# Reading a minibinder's interface with a Leptospira DUF6968 protein

The surface covered by this binder combines hydrophobic helix faces, a short strand and several loops, with many lysines and arginines among them. It belongs to a DUF6968 domain-containing protein from Leptospira.

Target sequence: MKQQYKLGTVIAERELSLKVGRKKQTVLIRIGKPKISNDPKMDWYCPFQISKIGLDTIKAAHGIDSIQALLLAMKMIEAILVHFQKSNPGKLTWLNQEYLGFPLPETLETNLRKERVWRKTFKKKSVSAKRTDKK

The binder has 63 residues and meets this surface with four strands and a helix.

Starting binder: MEDESGLIRLRTVYARDEEELDRAVAEVRRLKAEAERDPKSYVVALVQLLSSGSYVVYIISFR

The two are predicted to dock like this:
Amino acid sequence: MKQQYKLGTVIAERELSLKVGRKKQTVLIRIGKPKISNDPKMDWYCPFQISKIGLDTIKAAHGIDSIQALLLAMKMIEAILVHFQKSNPGKLTWLNQEYLGFPLPETLETNLRKERVWRKTFKKKSVSAKRTDKK
Amino acid sequence: MEDESGLIRLRTVYARDEEELDRAVAEVRRLKAEAERDPKSYVVALVQLLSSGSYVVYIISFR
Repeated sequence: MKQQYKLGTVIAERELSLKVGRKKQTVLIRIGKPKISNDPKMDWYCPFQISKIGLDTIKAAHGIDSIQALLLAMKMIEAILVHFQKSNPGKLTWLNQEYLGFPLPETLETNLRKERVWRKTFKKKSVSAKRTDKK
Repeated sequence: MEDESGLIRLRTVYARDEEELDRAVAEVRRLKAEAERDPKSYVVALVQLLSSGSYVVYIISFR
């Protein structure tokens, strides 16, 4: 099942260089303005696109608000690019550096621990205010 | 939900509670173990809490 996102208004861009042997090409990263999801359970989403390396489909990250969605989108971009570098010939660079400048996602174990702790605290406060909605 | 763009697969898993999250994490761990057999294979996952108290899990794999 496919879900198609639209990029919409582009709010940020970055050009990376991919050199494969003697060939050099531009990889374009575009981030669209975060929007409230049509599915109310999914909160906000932030669309993004990585062009010109066979990854042209528009993807999105979700978050409780626009800032969390944007931050997660940038972490997903980093994860995709780093894995691309490991799985493909060539060298991705930004400003002649292998450091691409996107936020690094945490390890899965750290990520899970933090989200579970936050859920416990968040749900405890929300349950006090919304107890009847849960039953 | 999957998005296959040649070299990557992106799966998005909605987990309503801790039990569903545990199942999604077990799947991620299984995929990572399988990927260890191929040095070109790689799996990463990101988890995000939503306001409903549910989670979304993004599973990104390369071949």

All structures and binding outcomes here come from computation, and none has been measured. Each mutant alters the binder and is compared with the incumbent, the best design so far, from which it is made.

## 1. Glu18 to Trp

Q: Is the Glu18 to Trp mutant worth synthesizing for tighter binding?

A: No, it is predicted to bind far worse. Glu18, on the binder's helix, forms salt bridges with target Arg116 and Arg119. Tryptophan lies against these arginines but cannot balance their charge, a likely cause of the decline. Binder Val47 also loses its backbone hydrogen bond to target Asn111.

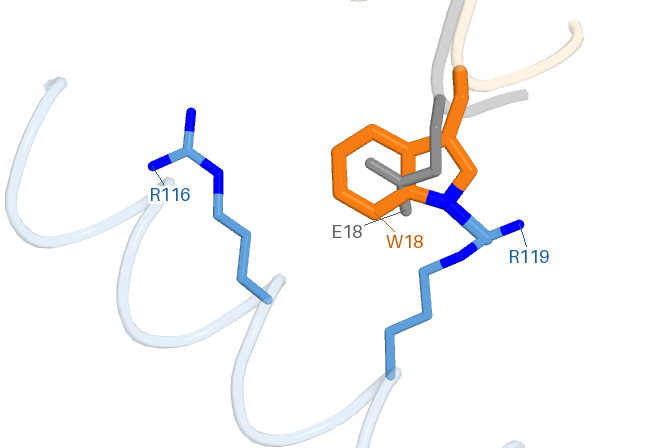
Glu18 to Trp, with the old side chain gray, the new one orange, and target Arg116 and Arg119 blue. Here and below, any dashes link polar atoms that lie close in one sampled model; the text goes by what most predictions agree on, which may be fewer bonds.

## 2. Gly53 to Thr

Q: Is Gly53 to Thr neutral for binding?

A: No, it is predicted to be highly detrimental. Gly53, in the binder's fourth strand, makes a backbone hydrogen bond to target Arg119, which threonine only grazes. Binder Ser52 takes up such a bond, but neighbouring Leu50 and Ser51 lose contacts with target Asp43. The turn may need glycine's flexibility.

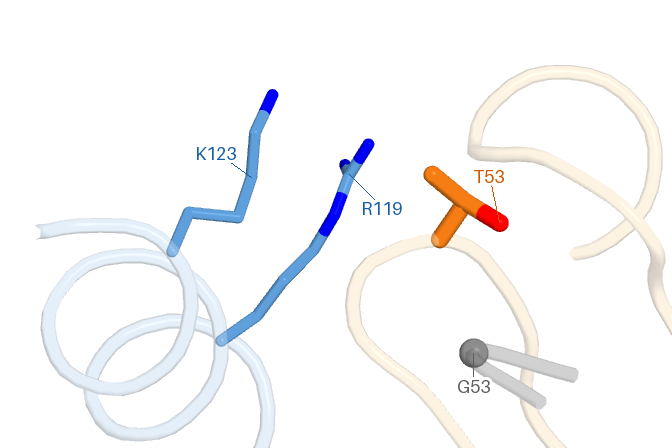
Gly53 to Thr beside target Arg119 and Lys123.

## 3. Asp3 to Ser

Q: Plainly, does Asp3 to Ser help or harm binding?

A: Neither, according to the prediction. The binder's first strand gives up a salt bridge to target Lys59, and serine merely brushes that lysine and target Thr57. The bridge seems dispensable.

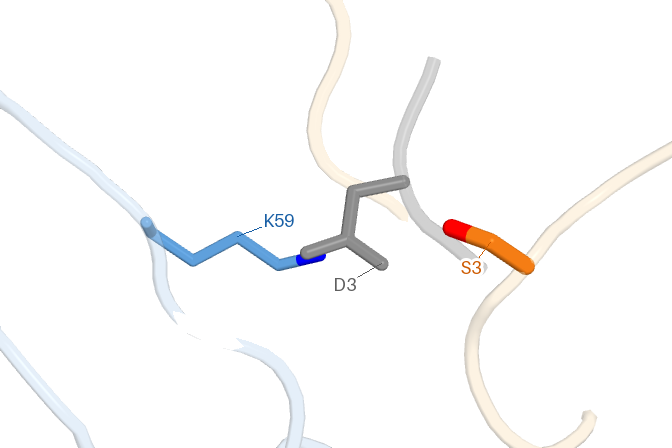
Asp3 to Ser near target Lys59, with the old binder overlaid on the new pose.

## 4. Asp3 to Glu and Val43 to Met

Q: How would binding shift with Asp3 to Glu and Val43 to Met?

A: It is not expected to shift. Glutamate keeps the charge, yet the salt bridge to target Lys59 goes again. Binder position 43, in the third strand, has no lasting target contact with either side chain.

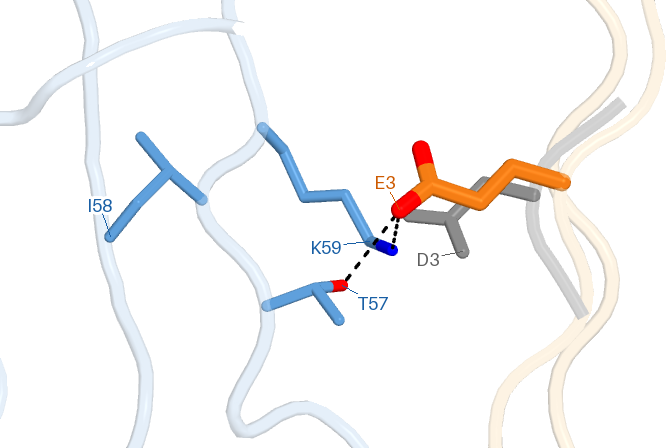
Asp3 to Glu beside target Thr57, Ile58 and Lys59.

## 5. Val44 to Ile

Q: Is Val44 to Ile worth making for tighter binding?

A: Probably not; predicted binding is unchanged. This third-strand side chain grows by a carbon and moves its packing from target His83 to Ala79, apparently an even trade.

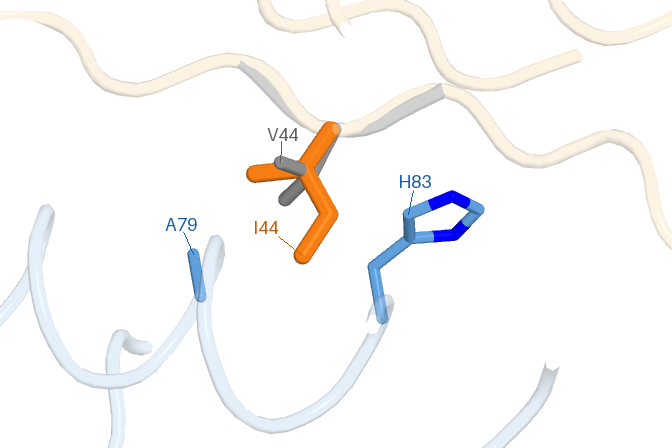
Val44 to Ile with target Ala79 and His83.

## 6. Gln48 to Leu and Phe62 to Gln

Q: Is pairing Gln48 to Leu with Phe62 to Gln a neutral change?

A: No, the predicted damage is large. In the incumbent's strands, Gln48 hydrogen-bonds to target Gln68, and Phe62 rests on target Ile80 and His83. Leucine cannot make that side-chain bond, and glutamine lacks the aromatic face. The mutant cannot be placed reliably on the target, and either mutation could be responsible.

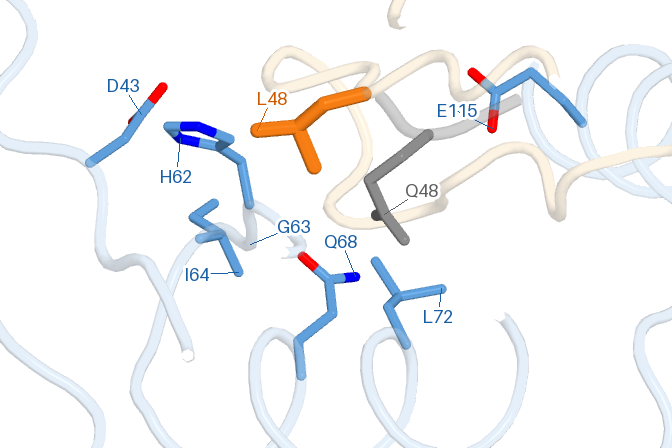
Gln48 to Leu amid target residues including His62, Gln68 and Leu72.

## 7. Leu50 to Phe

Q: Does Leu50 to Phe help or harm binding?

A: It harms predicted binding. At the end of the binder's third strand, phenylalanine keeps leucine's contacts with target Met42 and Asp43 and reaches target His62. Binder Tyr58 loses a hydrogen bond to that histidine, so the ring may be crowding a useful interaction.

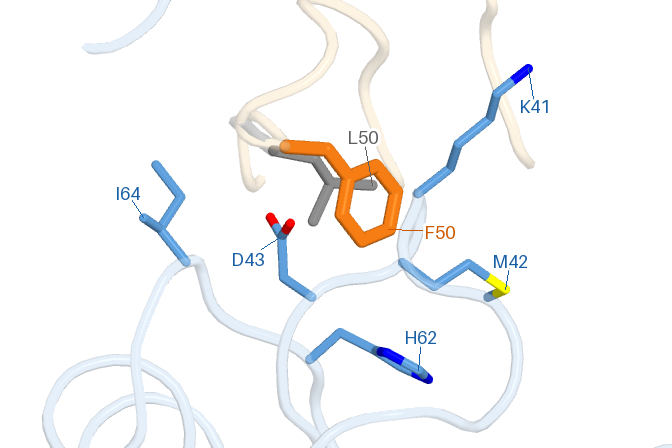
Leu50 to Phe with target residues including Met42, Asp43 and His62.

## 8. Ser5 to Asp

Q: How would binding shift if the binder took on Ser5 to Asp?

A: It is predicted to strengthen, and this mutant becomes the incumbent. Serine, in the first strand, simply touches target Leu55. Aspartate keeps that contact, hydrogen-bonds to the backbone of target Asp56 and Thr57 and to the Thr57 side chain, and forms a salt bridge with target Lys59. A carboxylate seems well matched to a loop offering hydrogen-bond donors beside a positive charge.

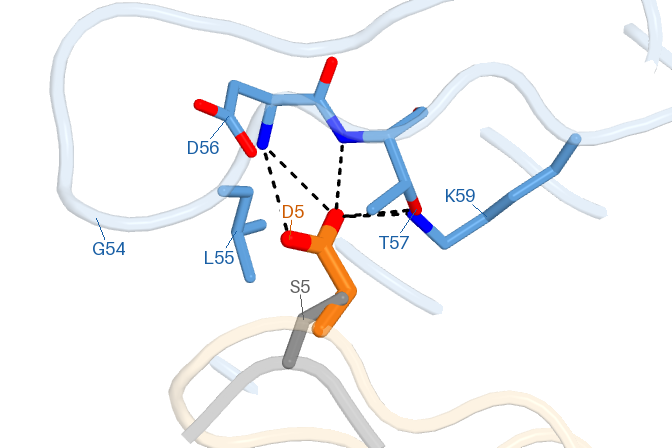
Ser5 to Asp with target Gly54, Leu55, Asp56, Thr57 and Lys59.

## 9. Tyr42 to Glu and Tyr55 to Trp

Q: Is a mutant with Tyr42 to Glu and Tyr55 to Trp worth synthesizing?

A: Yes, it is predicted to bind better, and both mutations join Asp5 in the incumbent. In the third strand, Tyr42 lies against target His83 and Lys86, hydrogen-bonding to the lysine. Glutamate instead hydrogen-bonds to the histidine and pairs with the lysine's charge. In the fourth strand, Trp55 keeps tyrosine's contact with target Arg119 but loses that with Glu115. The new charge pair is a plausible contributor, though neither mutation is tested alone.

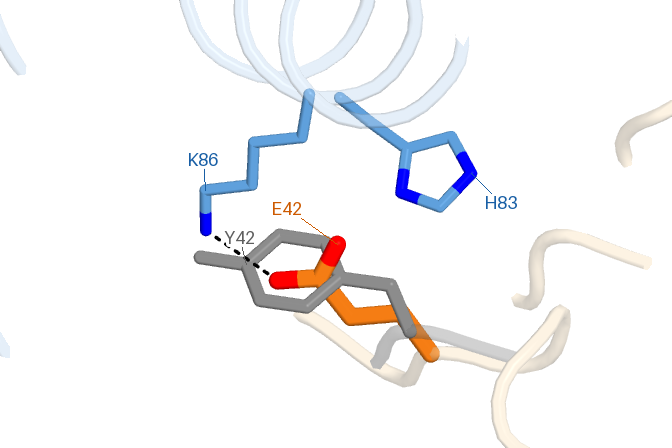
Tyr42 to Glu beside target His83 and Lys86.

## 10. Asp5 to Arg

Q: Is Asp5 to Arg neutral as far as binding goes?

A: No, it is computed to be detrimental. The hydrogen bonds to target Asp56 and Thr57 and the salt bridge to target Lys59 disappear, and arginine finds no stable partner. Binder Asp3 also lets go of this region. A long, positive side chain presumably cannot serve where an acceptor fits.

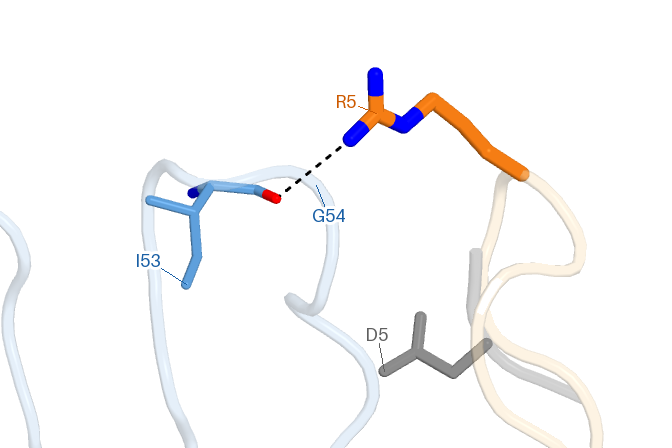
Asp5 to Arg near target Ile53 and Gly54, with the old binder overlaid on the new pose.

## 11. Leu46 to Phe

Q: Put simply, does Leu46 to Phe help or harm?

A: Neither, as modelled. Leu46, in the binder's third strand, sits against target Leu72, Lys75 and Met76. Phenylalanine extends this to target Ala79 and Pro105. The patch seems to have room for a ring without rewarding it.

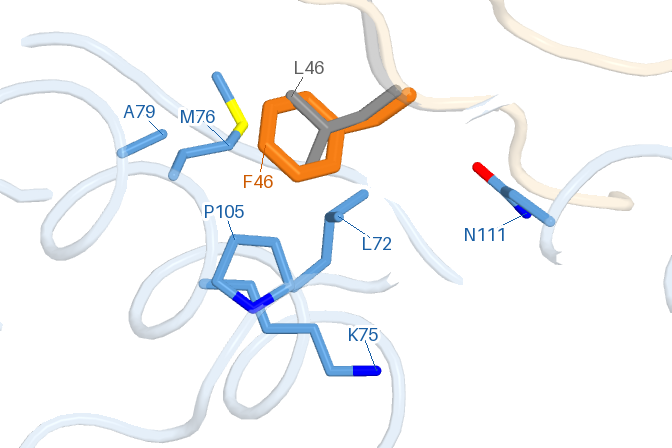
Leu46 to Phe with target residues including Leu72, Met76, Ala79 and Pro105.

## 12. Val56 to Ile

Q: How would binding respond to Val56 to Ile?

A: No shift is predicted. The larger fourth-strand side chain keeps valine's contact with target Met42 and adds target His62, while binder Asp3 loses its salt bridge. Touching more of the target need not improve a design.

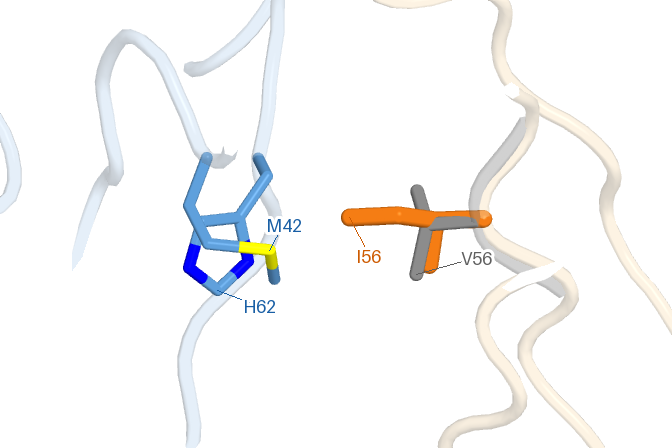
Val56 to Ile beside target Met42 and His62.

## 13. Lys32 to Met and Leu46 to Phe

Q: Is Lys32 to Met with Leu46 to Phe worth making for tighter binding?

A: Probably not; computed binding stays about level. On the binder's helix, Lys32 has no persistent target contact, and methionine only skims target Leu108. Phe46 again reaches target Ala79 and Pro105, while binder Gln48 switches its hydrogen bond from target Gln68 to the backbone of target His62.

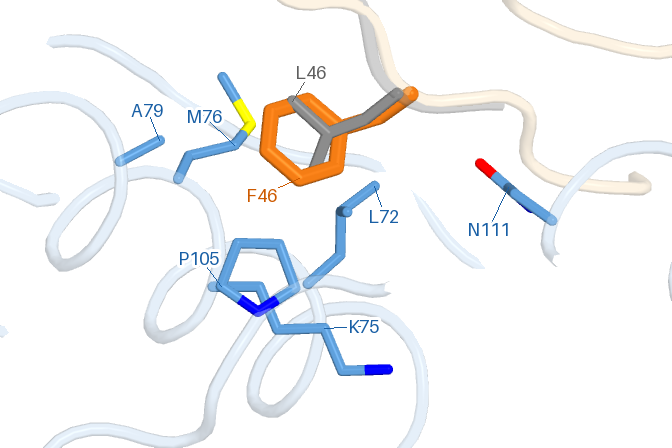
Leu46 to Phe in the double mutant, with target residues including Leu72, Lys75 and Met76.

## 14. Lys32 to Met

Q: Is Lys32 to Met neutral on its own?

A: Yes, it is predicted to be neutral. Methionine again makes only glancing contact with target Leu108, where lysine has no firm hold. This position probably lies too near the interface's edge to matter much.

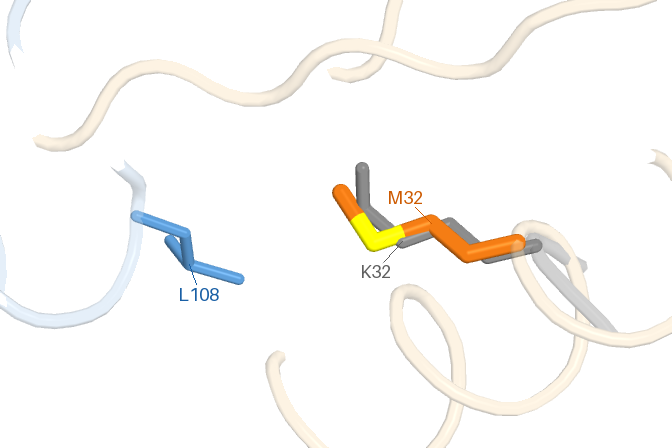
Lys32 to Met near target Leu108.

## 15. Asp5 to Ala and Glu18 to Lys

Q: Do Asp5 to Ala and Glu18 to Lys together help or harm?

A: They harm predicted binding greatly. Alanine abandons aspartate's network around target Thr57 and Lys59. Lysine loses glutamate's salt bridge to target Arg116 and may be repelled by that arginine, which also parts from binder Asp22. Both losses fit the earlier mutants at these positions, but their shares cannot be separated.

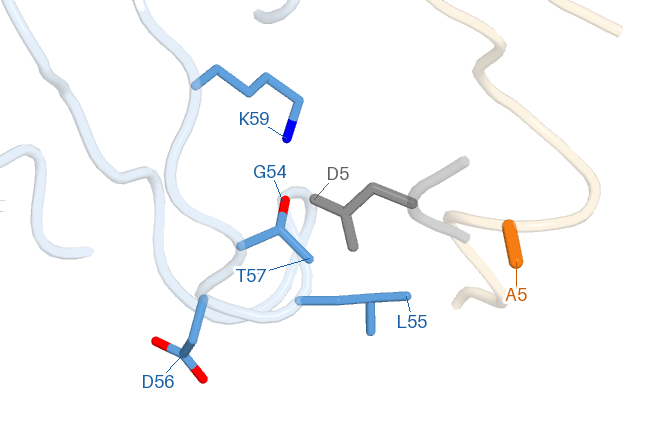
Asp5 to Ala with target Gly54, Leu55, Asp56, Thr57 and Lys59.

## 16. Leu46 to Glu and Leu49 to Tyr

Q: How would binding shift with Leu46 to Glu and Leu49 to Tyr?

A: It is expected to weaken sharply. Both leucines lie in the binder's third strand: Leu46 covers target Leu72 and Met76, and Leu49 nestles against target Trp118, Arg119 and Phe122. Glutamate might bury a charge, and tyrosine might be too bulky. With no dependable model of the bound mutant, both remain guesses.

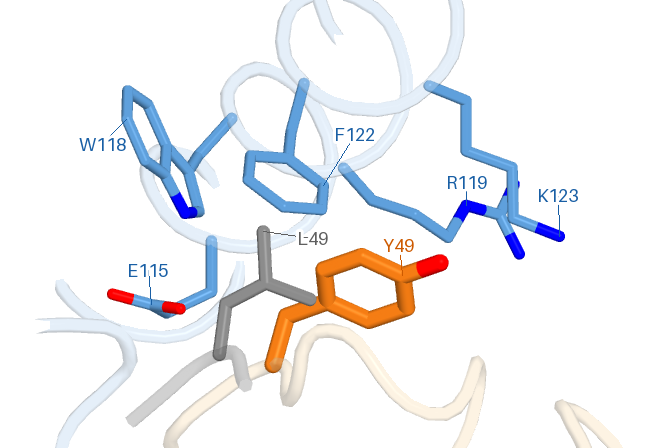
Leu49 to Tyr with target residues including Trp118, Arg119 and Phe122.

## 17. Val47 to Gln

Q: Is Val47 to Gln worth synthesizing for tighter binding?

A: No, predicted binding is much worse. Val47, in the binder's third strand, contacts target Leu112 and Glu115 and makes a backbone hydrogen bond to target Asn111. The mutant's placement is uncertain, but a longer, polar side chain plausibly suits both the strand and the target leucine less well than compact, branched valine.

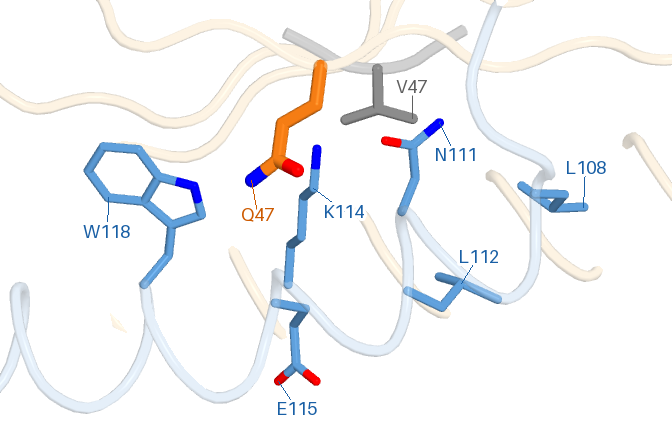
Val47 to Gln with target residues including Asn111, Leu112 and Glu115.

## 18. Val25 to Ile and Leu50 to Phe

Q: Are Val25 to Ile and Leu50 to Phe neutral together?

A: No, they are predicted to be severely detrimental. On the binder's helix, isoleucine adds target Leu108 to valine's contact with Leu112. Phe50 trades target Gly63 for His62, and binder Asp3 and Leu10 lose touch with target Lys59. Phe50 is suspect because it fares poorly alone in the starting design, but Ile25 may share the blame.

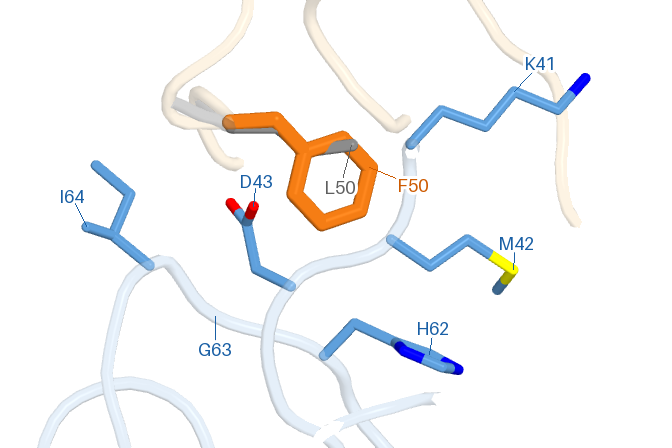
Leu50 to Phe with target residues including Met42, Asp43, His62 and Gly63.

## 19. Arg23 to Glu

Q: In plain terms, does Arg23 to Glu help or harm?

A: Neither, in the prediction. This position on the binder's helix does not engage the target with either charge, suggesting that an added acid achieves little without a partner.

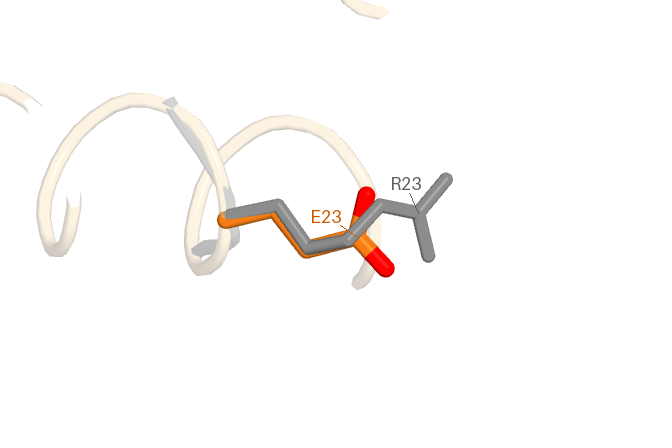
Arg23 to Glu, with no target residue near enough to draw.

## What this target wants from a binder

The best design overall is mutant 9, which carries Ser5 to Asp, Tyr42 to Glu and Tyr55 to Trp. It is predicted to bind better than the start, with a confidently modelled interface.

Final binder: MEDEDGLIRLRTVYARDEEELDRAVAEVRRLKAEAERDPKSEVVALVQLLSSGSWVVYIISFR

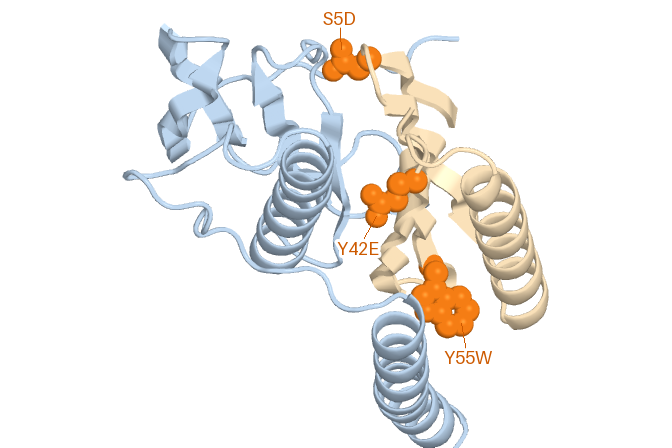
The final complex, with the target pale blue, the binder pale orange and the side chains that differ from the start as orange spheres.

The predictions favor acids placed where the target offers specific partners. The clearest case is binder Asp5, against target Asp56, Thr57 and Lys59, followed by binder Glu18 opposite target Arg116. Binder Glu42 and Trp55 are favored as a pair, facing target Lys86 and Arg119 respectively.

Along the binder's third strand, they favor hydrophobic side chains: leucine or phenylalanine at 46, valine at 47 and leucine at 50, with glycine just beyond at 53. Keeping the binder's polar Gln48, aliphatic Leu49 and aromatic Phe62 also looks prudent, though that evidence comes only from double mutants.

They disfavor removing or reversing the charge at binder positions 5 and 18, putting polar side chains on the hydrophobic patches, and adding bulk at 50 or 53. The substitutions tried at 3, 23, 32, 43, 44 and 56 leave predicted binding about the same.